# Fitting a nanobody to the helices of a histidine kinase

How can a binder cover a greasy patch while satisfying the charged and polar groups around it? The site on this Hyphomicrobiales histidine kinase poses that problem, with leucine, valine and phenylalanine lying beside carboxylates, amides and a lysine on a largely helical surface.

Target sequence: MDMNTAPIFAPPDNPCELRGDHRPVDLVFLSRQTGGDRALEEEVLRLFAKQAAMLGDDLRTLTDNEQRKRQAHTLKGAARAIGAFGLADHALQIETEPDNPAPVTALLREVGTVRDYIASLLR

Starting nanobody (VHH): QVQLVESGGGLAQAGGSLRLSCAASGRNFNDFVMAWFRQPPGKEREFVAAGSWLSGRTYYADSVKGRFTISRDNAKNTVYLQMNSLKPEDTAVYYCAAFVFPLNLRPDDAAYWGQGTQVTVSS

All structures and binding outcomes here are computed, not measured. Numbering is sequential along each chain and follows no antibody scheme. Every mutation is in the binder, and each variant is built on and compared with the current lead, initially the starting nanobody.

## F32Y

Which is predicted to bind more strongly, F32Y or the current lead? Neither; they look equivalent, so F32 stays. This CDR1 phenylalanine only grazes target Q51 and M54. Tyrosine settles against M54, but the closer contact brings no evident benefit.

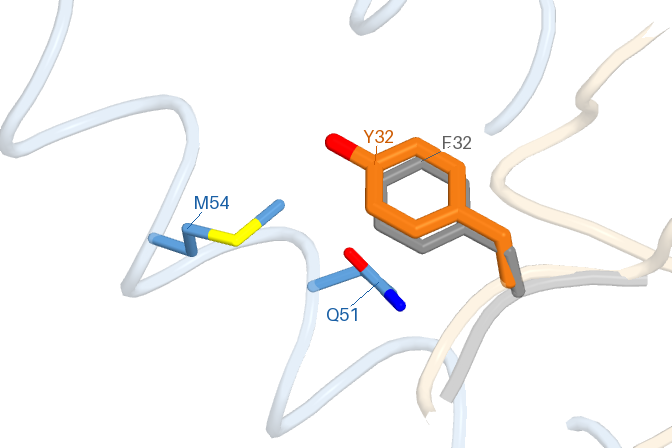
F32Y is shown near target Q51 and M54, with the old side chain gray, the new one orange and target residues blue. In every panel, a dashed line is a polar contact in that particular model; the text counts only contacts that most of the models share.

## V33K

Is predicted binding better after V33K? No, it is worse. V33, in CDR1, lightly touches target L47, and the lysine variant cannot be placed reliably. A long, charged side chain may be a poor neighbor for that leucine.

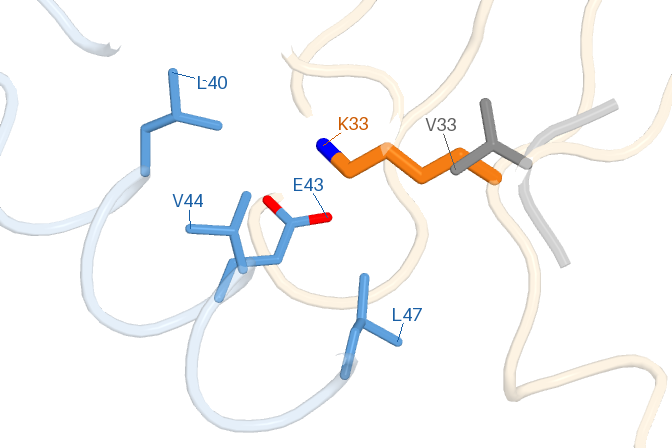
V33K is shown with target L40, E43, V44 and L47.

## V100E

Which way does the computed affinity move with V100E? Downward. V100, in CDR3, rests against target Q51, L55 and T74. The variant's geometry is uncertain, but glutamate would probably have to shed water here without a positive partner to compensate.

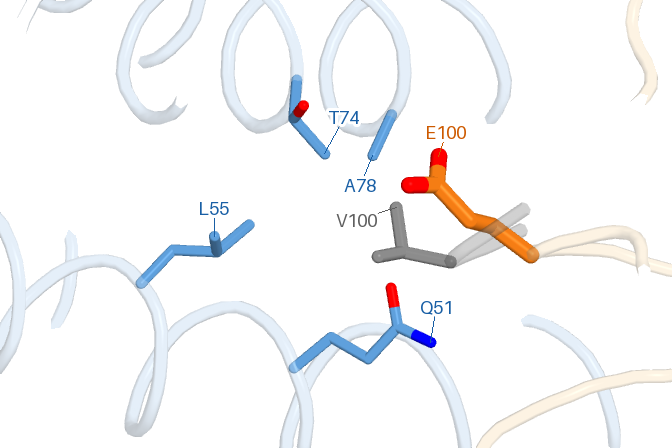
V100E is shown with target Q51, L55, T74 and A78.

## R57S/P102L

Would one expect R57S/P102L to bind less well than the current lead? Yes, weaker binding is expected. In CDR2, R57 forms salt bridges with target D37 and E43 and lies against L40, while P102 in CDR3 meets target V44. No dependable pose emerges for the variant. Serine cannot make those bridges and leucine may loosen CDR3, so either could be responsible.

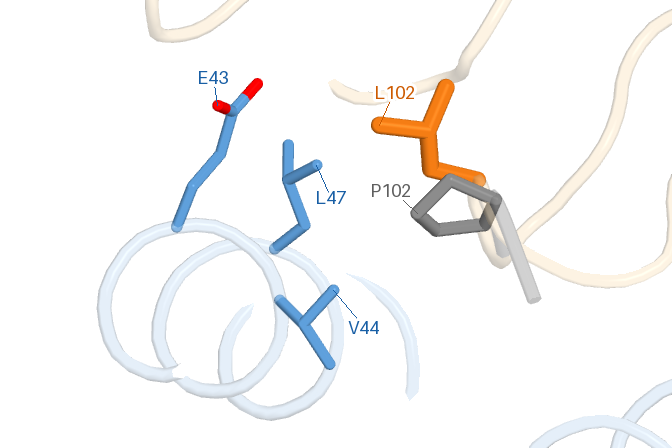
P102L is shown with target E43, V44 and L47.

## S55Y/R57Y

Does modelled binding go down after S55Y/R57Y? Yes, it does. Binder S55 hydrogen-bonds to target E43, so both mutations alter CDR2 partners of the same carboxylate. Where the tyrosines would sit is unclear, but lost positive charge and added bulk are both plausible costs.

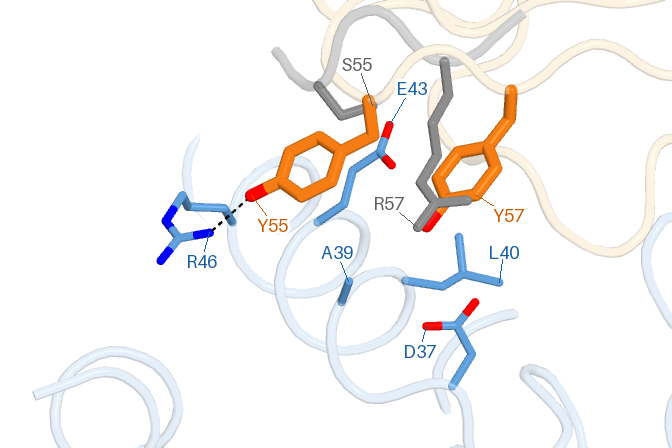
S55Y/R57Y is shown with target D37, A39, L40, E43 and R46.

## F101Y

Does F101Y make a better or a worse binder? Neither; it is predicted to be comparable, and F101 stays. This CDR3 ring contacts a nonpolar patch formed by target V44, F48, A78, A81 and I82. Tyrosine lies against target G77, A78 and A81 instead, suggesting that the position allows more than one way of packing.

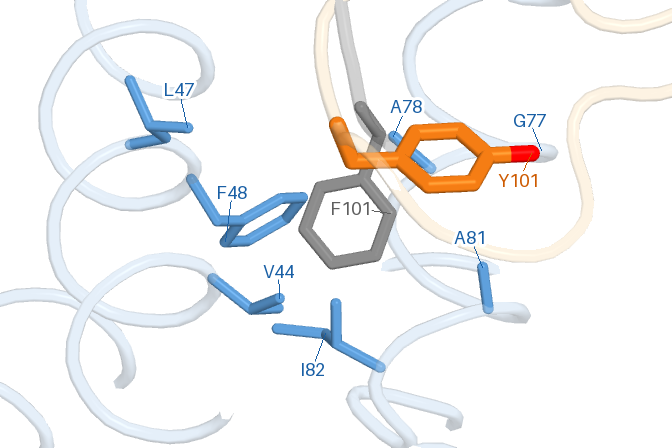
F101Y is shown with target V44, L47, F48, G77, A78, A81 and I82.

## F32Q/L54H

Which ranks higher in predicted binding, F32Q/L54H or the current lead? They come out about level, and the lead is unchanged. Binder F32 has little contact to lose, whereas L54 in CDR2 leans on target E43 and L47. Neither replacement can be located with confidence, so contacts do not explain the tie.

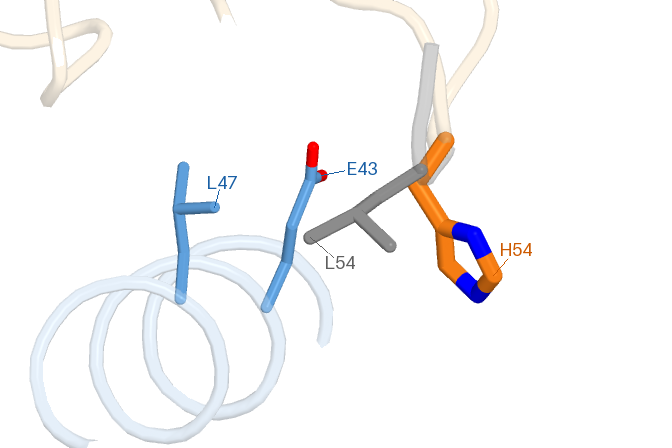
L54H is shown with target E43 and L47.

## R57H/D108T

Is binding expected to improve with R57H/D108T? No, it is expected to worsen. Histidine is shorter than arginine and mostly neutral, so it probably cannot replace the bridges to target D37 and E43. However, D108 in CDR3 has a backbone hydrogen bond to target H73 that might also suffer. The variant has no reliable pose, and the two effects cannot be separated.

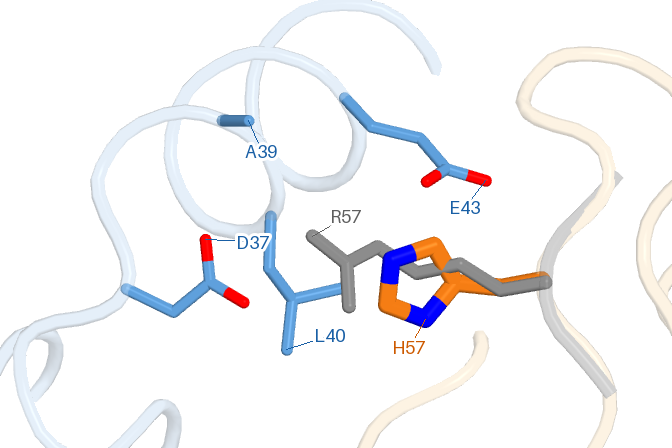
R57H is shown with target D37, A39, L40 and E43, with the variant laid onto the earlier design's pose.

## L54P

In which direction does L54P move the predicted affinity? Sharply upward, and this variant becomes the current lead. The leucine's packing against target E43 and L47 gives way to a proline that only brushes L47, while binder P102 gains contact with that same residue.

Direct contact at position 54 shrinks, so it hardly accounts for the gain. Proline restricts the backbone and may hold CDR2 in a shape that lets the neighboring loop seat better.

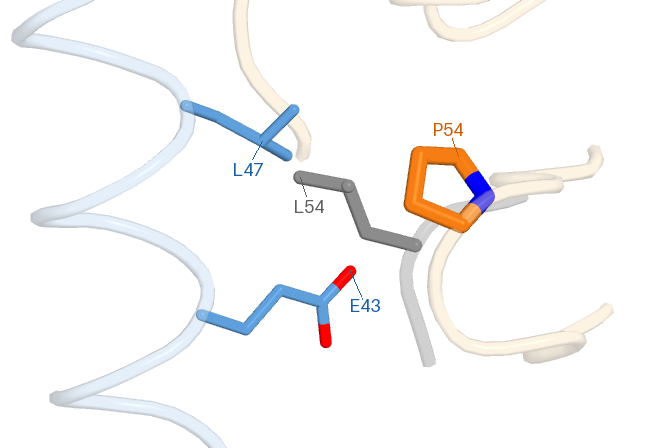
L54P is shown with target E43 and L47.

## D109Y

Should one anticipate weaker binding from D109Y? Yes, the prediction is weaker. D109, in CDR3, skims target H73 and G77. Tyrosine presses against both, and binder F32 gains contact with target Q51. These additions do not explain the decline; perhaps the aspartate helps maintain the loop's shape.

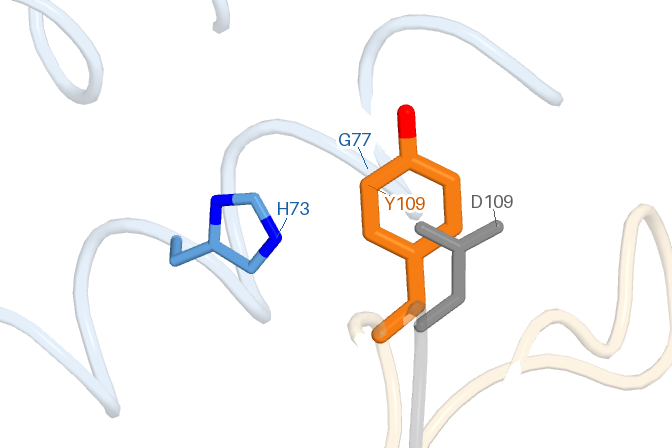
D109Y is shown with target H73 and G77.

## V100I/F101V

After V100I/F101V, does computed binding fall? No, it rises greatly, and both mutations join L54P in the current lead. I100 keeps the contacts with target Q51, L55 and T74 and also reaches A78. The smaller V101 retains target V44, F48 and I82 but gives up A78 and A81. Elsewhere, packing is gained between binder D31 and target K50, binder F32 and target Q51, and binder L103 and target Q33.

Redistributing nonpolar bulk may let CDR3 fit more snugly against the helices. Neither mutation is tested alone, so the credit belongs to the pair.

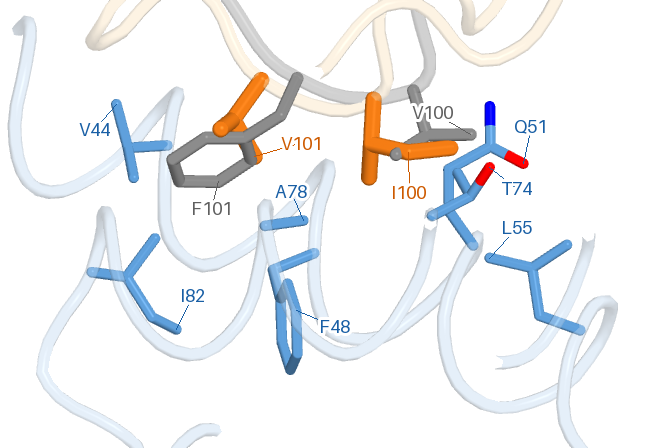
V100I/F101V is shown with target V44, F48, Q51, L55, T74, A78 and I82.

## R57Y

Does R57Y on its own yield a better or a worse binder? A worse one, by prediction. Tyrosine still lies against target L40 and hydrogen-bonds to its backbone and to target D37, but the salt bridges to D37 and E43 disappear. Neutral hydrogen bonds seem an inadequate substitute for positive charge at this acidic patch.

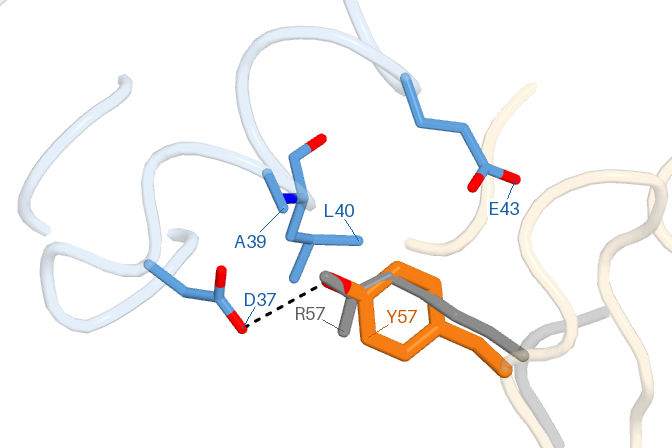
R57Y is shown with target D37, A39, L40 and E43.

## R27I/S52R

Which is modelled to bind more strongly, R27I/S52R or the current lead? The lead, by a wide margin. R27 in CDR1 contacts target M54 and forms a salt bridge with D58, whereas isoleucine makes no lasting contact. In CDR2, R52 replaces serine's hydrogen bond to target E43 with packing and a salt bridge, but the binder shifts and its S55 loses a hydrogen bond to E43.

The new bridge apparently cannot repay what is disrupted, although each mutation's share is unknown.

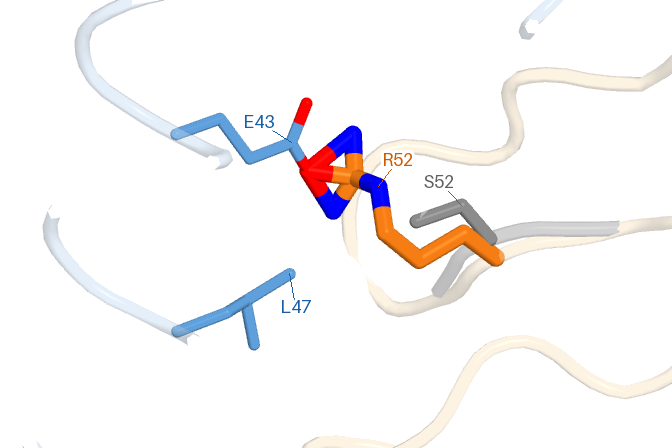
S52R is shown with target E43 and L47, with the old binder laid onto the new pose.

## S52H

Is predicted binding any better with S52H? No, it is far worse. Histidine preserves a hydrogen bond to target E43 and adds contact with L47, yet binder D31 loses its backbone hydrogen bond to target Q51. As with arginine, a larger residue here accompanies a broken bond elsewhere, suggesting that serine's small size matters.

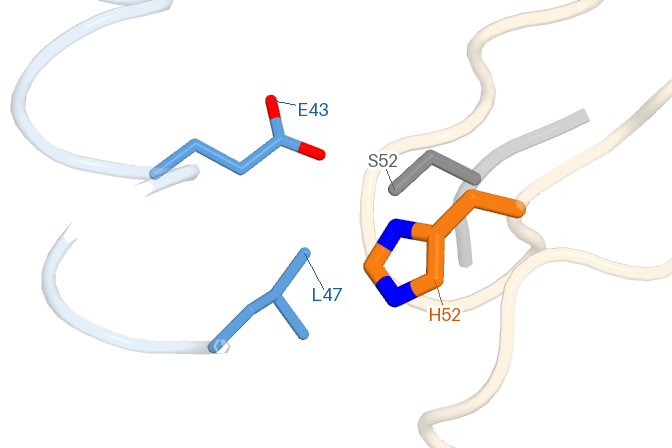
S52H is shown with target E43 and L47.

## F32S

Where does the computed affinity go with F32S? Upward, and the mutation is carried into the current lead. The CDR1 phenylalanine, by now resting against target Q51, becomes a serine that only grazes target L47. The contacts offer no clear reason for the gain. Removing the ring may ease the fit beside the remodelled CDR3, a setting in which tyrosine and glutamine are untested.

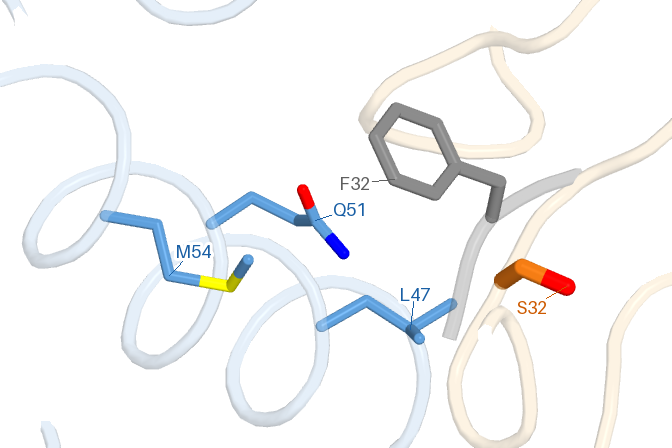
F32S is shown with target L47, Q51 and M54.

## N28T/W53F

Would N28T/W53F be expected to bind less well than the current lead? Yes, a decline is predicted. Position 28 in CDR1 makes no persistent target contact with either side chain. W53 in CDR2 has faint contact with target E43 and L47, which phenylalanine lacks. So small a difference explains little, and either mutation might act through loop shape.

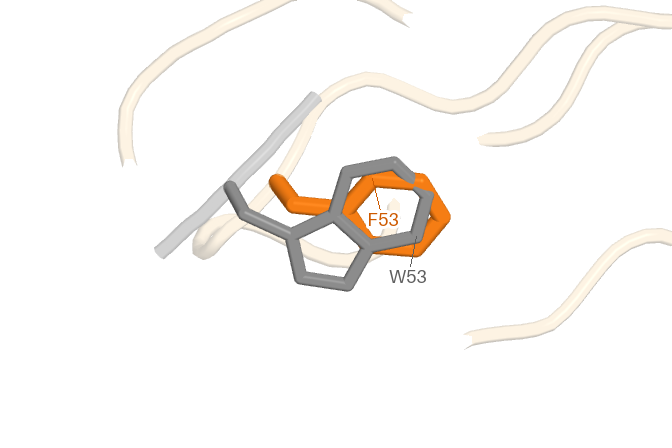
W53F is shown, with no target residue close enough to be drawn.

## L103V

Does modelled binding drop after L103V? Yes, it drops, so L103 stays. This CDR3 leucine spans target Q33, V44 and A81, whereas valine reaches only A81. Both are hydrophobic, so the likely cost is lost reach.

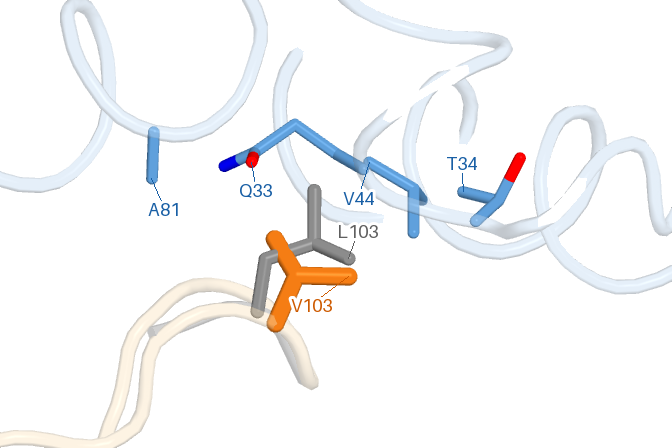
L103V is shown with target Q33, T34, V44 and A81, with the old binder laid onto the new pose.

## The design with F32S/L54P/V100I/F101V

The best design overall carries these four mutations. It is predicted to bind far better than the starting nanobody, with a confidently modelled interface.

Final sequence: QVQLVESGGGLAQAGGSLRLSCAASGRNFNDSVMAWFRQPPGKEREFVAAGSWPSGRTYYADSVKGRFTISRDNAKNTVYLQMNSLKPEDTAVYYCAAFIVPLNLRPDDAAYWGQGTQVTVSS

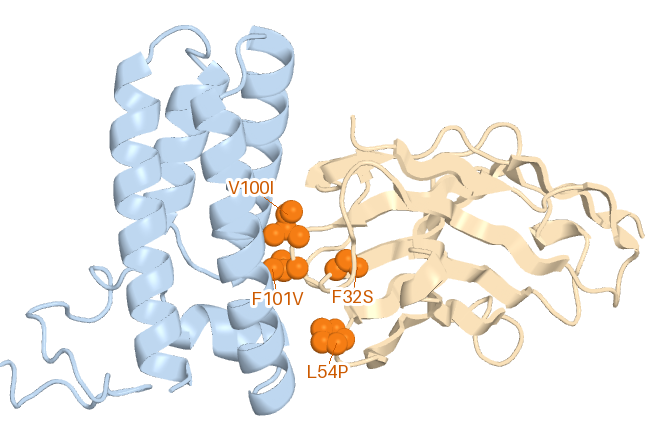
The final complex is shown with the target pale blue, the binder pale orange and the side chains changed by F32S/L54P/V100I/F101V as orange spheres.

## What this target wants from a binder

The predictions favor a nonpolar CDR3 with carefully sized side chains. Binder I100 lies against target F48, Q51, L55, T74 and A78, and binder V101 against target V44, F48 and I82. Binder P102 also meets target V44, while binder L103 has the length to reach from target Q33 to A81.

Around this core, they favor matched polar partners: arginine at binder position 57 for target D37 and E43, and small serines at 52 and 55 for E43. Binder D31 pairs with target K50 and makes a backbone hydrogen bond to Q51, and binder D108 hydrogen-bonds to target H73. In the final model, binder R27 engages target Q51 and M54. Proline at binder position 54 and serine at 32 are favored despite scarcely touching the target.

The predictions argue against lysine at binder position 33, glutamate at 100, bulk at 52, loss of charge at 57 and a shorter side chain at 103. They also discourage adding contact for its own sake, since tyrosine at 109 and histidine at 52 both touch more of the target yet are predicted to bind less well.